# A nanobody on an acidic surface of an Aha1-like protein

The binder covers a surface of the Activator of Hsp90 ATPase homolog 1-like protein from Bacillales where glutamate-rich loops border aromatic and other nonpolar side chains on strands. Structures and binding outcomes here all come from computation, not experiment.

Target sequence: MIYQLYFSVSGEYEKIDYWVPLMNYFLSQSDTIEIHCWNEEAVVVEETKSMLKGSFETITENNLTIFKGNKALNVVTHLLSNNVNIEGEIKWFSIFLSKNSTTIFHSEHWGMEFFAPNVNEKDIAFIKSVMPIETNFNQYK

Starting nanobody: QVQLVESGGGLVQAEGSLRLSCLVSGDISWVKSMGWYRQAPGKQREFVARISNGGSTIYADSVRGRFTISKDNSKKTLYLQMGSLQPEDTAVYYCRLKSYEVYWGQGTQVTVSS

Modelled complex:
């Protein structure tokens, strides 16, 4: 059975130790990465741009800077190992993962809201195993 | 429409103290965190302190032990208590709020004379 799953941590700003395992799981299934940063987060925008070294297409729209490109080892390594800013928060407002132009996974609101449009019961079990007990899940067929 | 207005900056002698305030106006349904940044002339804006929605705090190493961030939710106000001020603390101080978007104030000047 395939489901759409929306989930979020309840309104508290605390631990983010679920983010790396979660992203690693879905990054392994993707071929394309899209990173969204608010323009008002200039340090994050410039740091991300510098890390990518021009390898991603850069688009500005709706007050966002959007980096779009193929999954590459250096990008994956950076996302999984250098993902927390000086404030102790996930650096990026949103990260969209896809395969063959089909959505795999969204991390949104600095890693507090998530969307997985095509998950089976094994995927859901994994997600629940890494998410805090307080996580709000909305599951649809 | 969200607006952030800083106040409390000014000229102070080294080793002195100041308290900055940031008044939040507008309708905000969700807050992730609030913080203070500063920018000295010719330098990049740098992190000072932040307070999460749940009240946990993080400070830059350069201010830890000297500055205290706090908030008063009933007054919709963020504070920065600055003590043991040094000339190196001279900067424009900016309030920042993270919600669904990121909002900055216009800044307040702090000048520490030697």

Residues are numbered sequentially along each chain, without an antibody scheme. On the target, Glu40, Glu41, Glu87 and Glu89 supply negative charge, while Trp38, His109, Trp110 and Met112 offer surfaces for packing. Each mutant changes one binder residue and is compared with the working design, the best one so far.

## CDR3 beside Trp38 and Trp110

With Val102→Leu, the binder likely ranks above the starting design in predicted binding. Leucine keeps valine's contacts with the target's Trp38, Glu41 and Trp110 but leaves Glu40. The backbone hydrogen bond from binder Tyr100 moves from target Trp38 to His109, and binder Trp104 loses its bond to the Glu40 backbone. The longer side chain may seat the loop better against the tryptophans. This mutant becomes the working design.

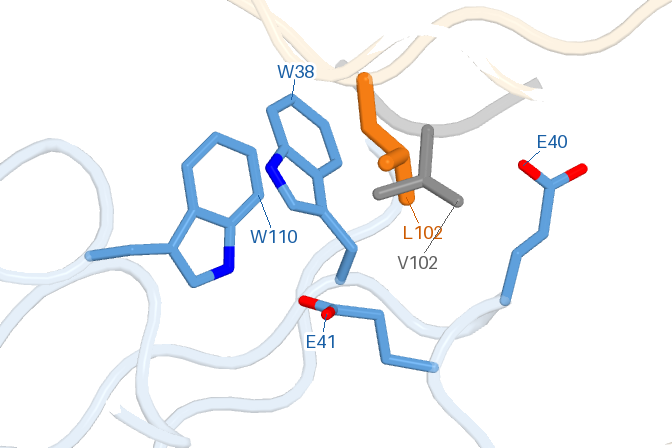
Val102→Leu beside Trp38, Glu40, Glu41 and Trp110, with the old side chain gray, the new one orange and target residues blue. The close-ups each come from a single predicted structure, whose polar contacts are dashed; the discussion ignores those that don't recur across predictions.

## CDR2 and CDR1 at Glu87 and Glu89

Arg50→Ala, in CDR2, likely disfavors complex formation in the model. Arginine forms a hydrogen bond to the backbone of target Glu87 and a salt bridge with Glu89, whereas alanine only rests against Glu87. Binder Trp30 also loses contact with target His109. Removing a positive charge from this acidic loop is the probable cost, and Arg50 stays.

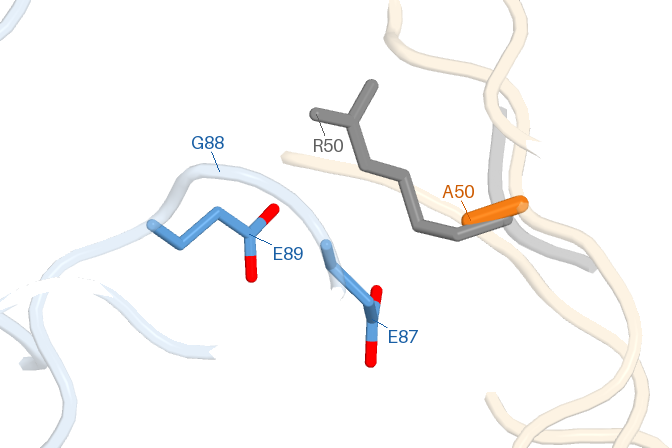
Arg50→Ala near target Glu87, Gly88 and Glu89.

The bottom line on Ser33→Asp, in CDR1, is much poorer predicted binding. Serine forms a hydrogen bond to target Glu89, but the mutant cannot be placed reliably on the target. Replacing a hydroxyl with a carboxylate plausibly turns that attraction into repulsion.

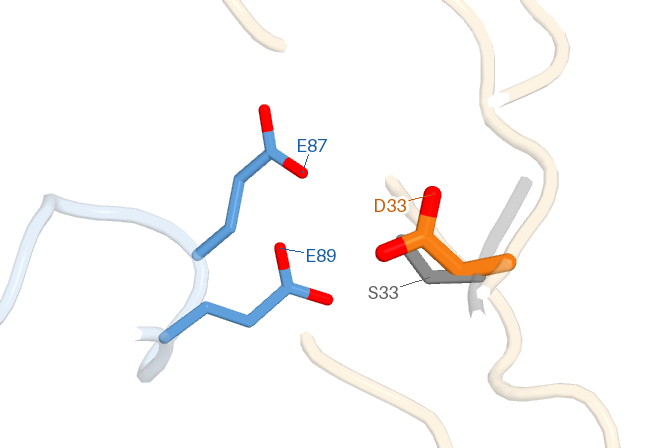
Ser33→Asp near target Glu87 and Glu89.

## Along CDR3

With Leu102→Ile, binding is expected to decrease sharply relative to the working design. Isoleucine touches the same target residues, Trp38, Glu41 and Trp110, yet the backbone bond from binder Tyr100 to target His109 disappears. Valine lacks this bond too, which suggests that branching next to the backbone hinders the loop shape that leucine allows.

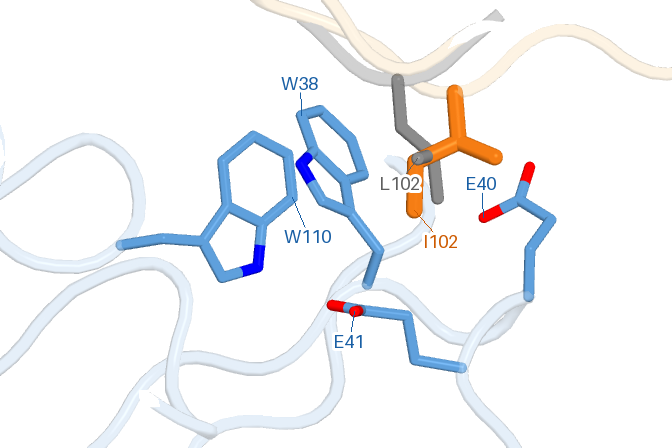
Leu102→Ile beside target Trp38, Glu40, Glu41 and Trp110.

With Ser99→Val, the binder likely ranks far below the working design in predicted binding. Serine only grazes the target's His109 and Trp110, and the mutant yields no dependable model of the complex. Such light contacts do not explain the loss, though valine may disturb the loop's conformation.

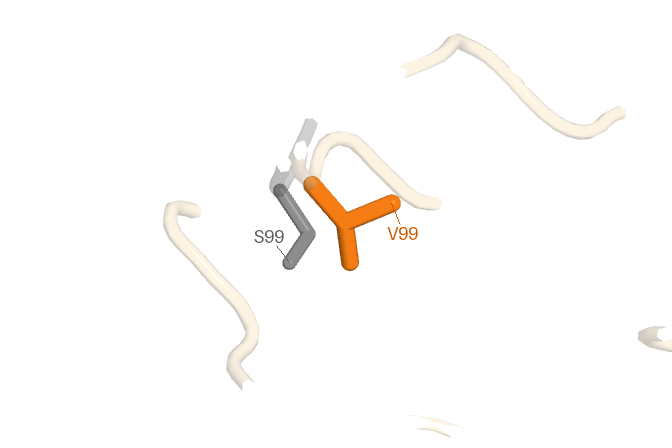
Ser99→Val, with no target residue close enough to be drawn.

Lys98→Leu is predicted to disfavor complex formation strongly. Lysine makes salt bridges with the target's Glu41 and Glu89 while lying against Trp110. With leucine, no convincing binding arrangement emerges. A hydrocarbon side chain might preserve the packing, but it cannot compensate the two carboxylates.

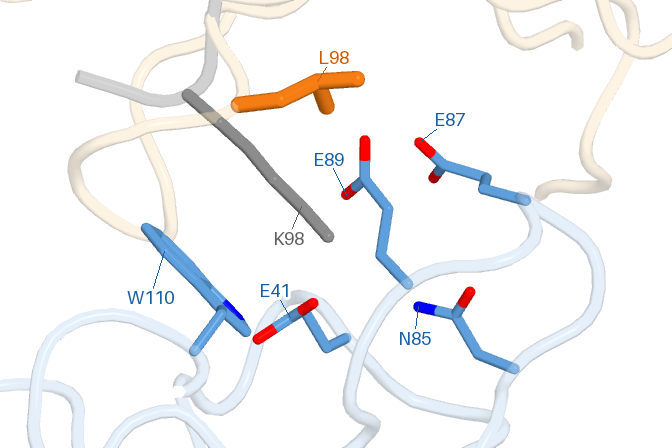
Lys98→Leu laid onto the earlier design's pose, near target Glu41, Asn85, Glu87, Glu89 and Trp110.

For Arg96→His, the verdict is much poorer computed binding. Arginine forms a salt bridge with target Glu87, while the mutant's position on the target is uncertain. Histidine is shorter and mostly uncharged at neutral pH, so it probably cannot replace that pairing. The working design still carries only Val102→Leu.

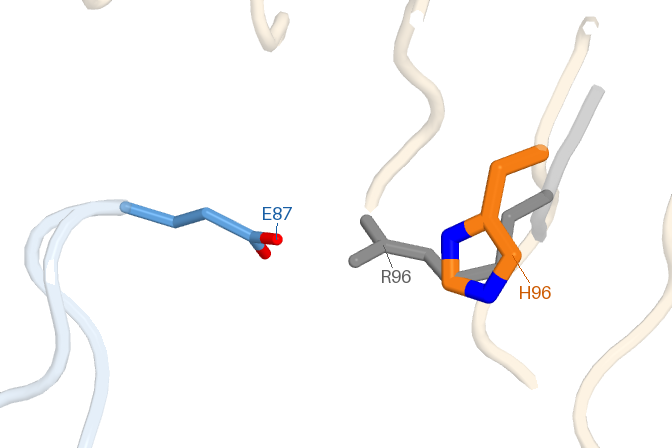
Arg96→His near target Glu87.

## CDR2 from the Gly11–Glu14 loop to Glu87

Once Asn53→Gly is introduced, binding is expected to increase relative to the working design. Asparagine brushes the target's Gly11, Glu12 and Glu14, and glycine remains in marginal contact with Gly11 and Glu12. No new contact accounts for the gain, but glycine's backbone freedom may let the turn relax. The mutation is carried forward.

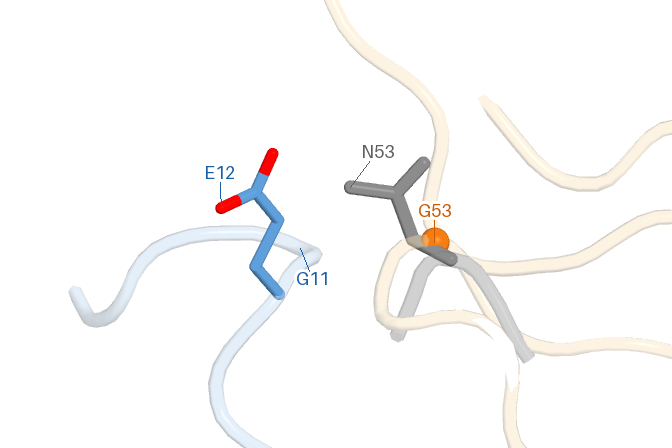
Asn53→Gly near target Gly11 and Glu12.

With Gly53→Ser, the binder likely falls below the new working design in modelled binding. Serine sits more firmly against target Gly11 and Glu12 than glycine does, without benefit. Since glycine outperforms both asparagine and serine, this position seems to prefer having no side chain.

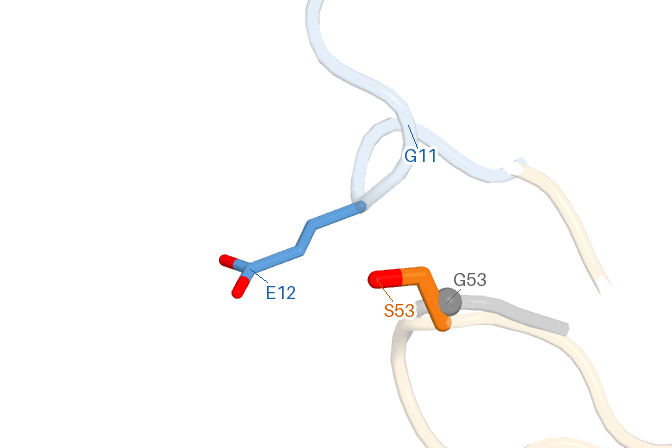
Gly53→Ser near target Gly11 and Glu12.

Gly54→Arg is predicted to disfavor complex formation. Glycine's backbone forms a hydrogen bond to target Glu14. Arginine gives this up, instead leaning on Glu12 and bonding to its backbone, while binder Ser52 gains contact with Glu14. The added charge finds no salt bridge and apparently does not repay the lost bond.

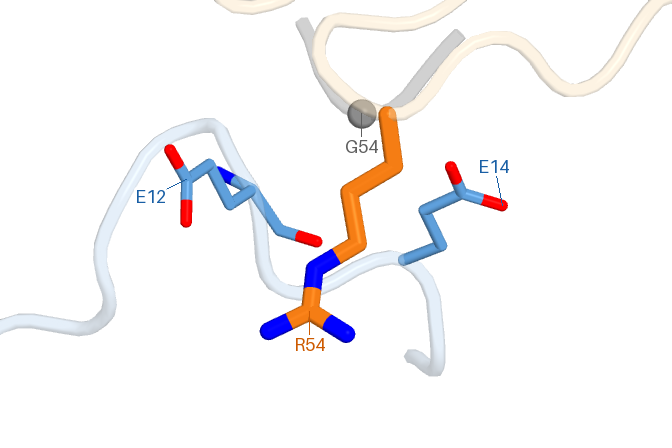
Gly54→Arg near target Glu12 and Glu14.

The bottom line on Ile58→Val is improved predicted binding. Both side chains lie against target Glu87, so the contacts do not explain the difference. Being one carbon smaller may ease the fit beside this charged residue. Val58 joins Gly53 and Leu102 in the working design.

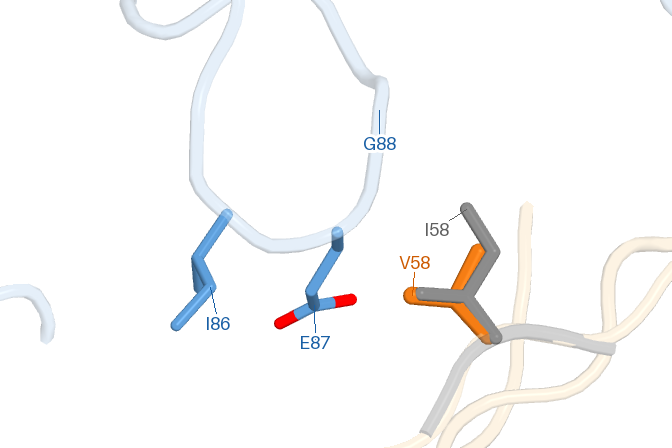
Ile58→Val near target Ile86, Glu87 and Gly88.

## CDR1 and CDR3 around Glu89 and His109

With Ser33→Gln, binding is expected to drop far below that of the working design. Glutamine keeps serine's hydrogen bond to target Glu89, presses against that residue and adds a bond to Glu87. However, binder Arg50 loses its salt bridge with Glu89, and binder Trp30 leaves target His109. Both aspartate and glutamine are larger than serine, so crowding may matter here as well as charge.

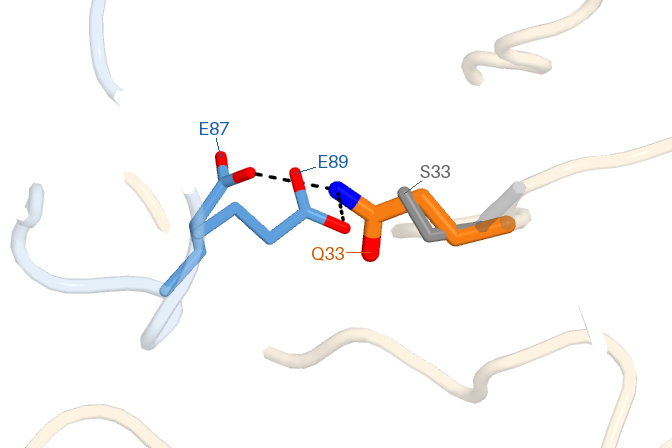
Ser33→Gln near target Glu87 and Glu89.

With Lys32→Leu, the binder likely ranks alongside the working design in predicted binding. Both residues lie against the target's Glu89, Trp110 and Met112. Binder Arg50 gains packing with Glu89, while binder Trp30 loses it with Met112. Lysine seems to contribute mainly through its hydrocarbon stem, which leucine can imitate. With no clear gain, Lys32 stays.

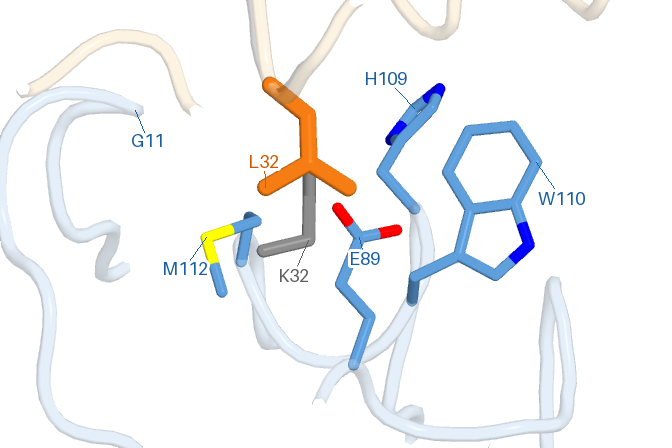
Lys32→Leu near target Glu89, His109, Trp110 and Met112.

Tyr100→Arg likely leaves computed complex formation about unchanged. The backbone hydrogen bond to target His109 survives, while ring packing on His109 gives way to a salt bridge with target Glu113. These side-chain interactions may be of similar worth, and Tyr100 is retained.

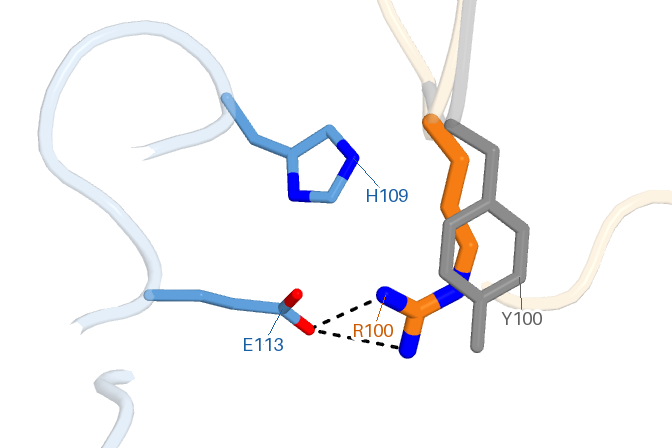
Tyr100→Arg near target His109 and Glu113.

## CDR2 and CDR3 against the acidic loops

For Gly54→Arg, now made with Val58 present, the verdict is poorer predicted binding. Arginine rests against target Glu12 and Glu14, and binder Ser52 again gains contact with Glu14. Glycine's backbone bond to Glu14 is lost in both backgrounds, supporting the idea that it matters more than a nearby positive charge.

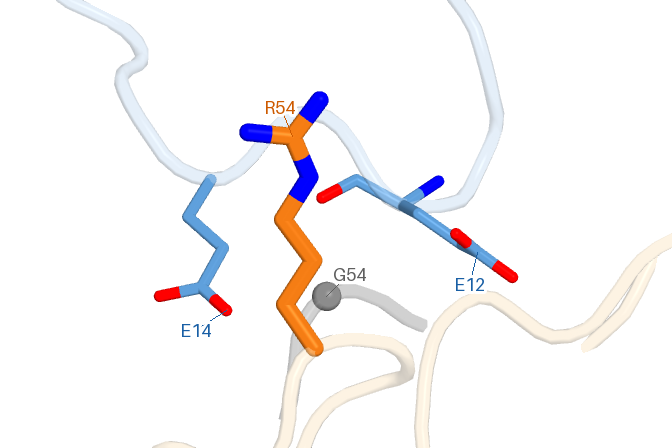
Gly54→Arg in the Val58 background, near target Glu12 and Glu14.

With Arg50→His, binding is expected to decrease relative to the working design. Histidine forms a hydrogen bond to target Glu87 and touches both Glu87 and Glu89. Like alanine, it lacks arginine's bond to the Glu87 backbone and its salt bridge with Glu89. Binder Lys32 picks up a bridge to Glu89, but this appears insufficient.

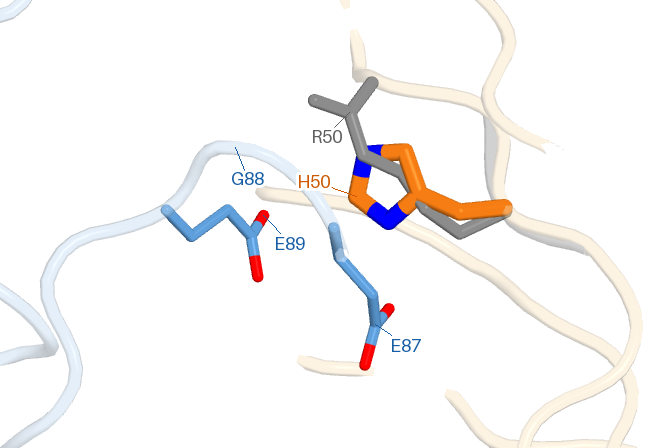
Arg50→His near target Glu87, Gly88 and Glu89.

With Leu102→Ser, the binder likely ranks far below the working design in modelled binding. Serine still touches target Trp38 and Trp110 and forms a hydrogen bond to Glu40, but leaves Glu41. The binder's charges rearrange: Arg96 gains packing and a salt bridge with Glu41, while Lys98 trades Glu41 for Glu87. The new polar contacts probably cannot replace leucine's nonpolar bulk against the tryptophans.

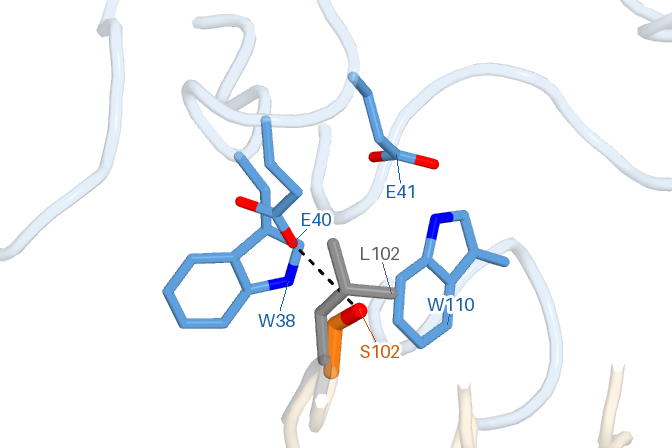
Leu102→Ser beside target Trp38, Glu40, Glu41 and Trp110.

## The complete interface

The best design overall carries Asn53→Gly/Ile58→Val/Val102→Leu. It is predicted to bind far better than the starting nanobody, and its interface is modelled with confidence.

Final sequence: QVQLVESGGGLVQAEGSLRLSCLVSGDISWVKSMGWYRQAPGKQREFVARISGGGSTVYADSVRGRFTISKDNSKKTLYLQMGSLQPEDTAVYYCRLKSYELYWGQGTQVTVSS

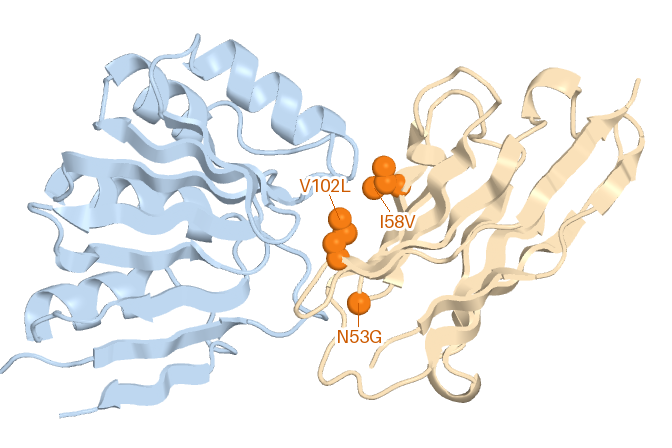
The whole final complex, with the target pale blue, the binder pale orange and side chains that differ from the start as orange spheres.

## What this target wants from a binder

The predictions favor long, positively charged side chains placed to reach the target's glutamates: Arg50 at Glu87 and Glu89, Arg96 at Glu87, and Lys98 between Glu41 and Glu89. Beside them, binder position 33 does best with a small serine bonded to Glu89. Framework Tyr37 and Phe47 also engage this loop, although neither is varied here.

Against the target's Trp38 and Trp110, the predictions favor leucine at binder position 102 over valine, isoleucine or serine. Position 99 prefers serine to valine. Binder Trp30 covers target His109 and Met112, and positions 32 and 100 each tolerate the one substitution tried.

In CDR2, the favored residues are small: glycine at 53 and 54, and valine at 58. This loop meets target Glu14 through hydrogen bonds from the Ser52 and Ser56 side chains and the Gly54 and Gly55 backbone.

The predictions argue against neutralizing positions 50, 96 or 98, putting an acidic or larger residue at 33, or adding side chains at 53 and 54. Even on this acidic surface, an extra arginine brings no computed gain at either position tested.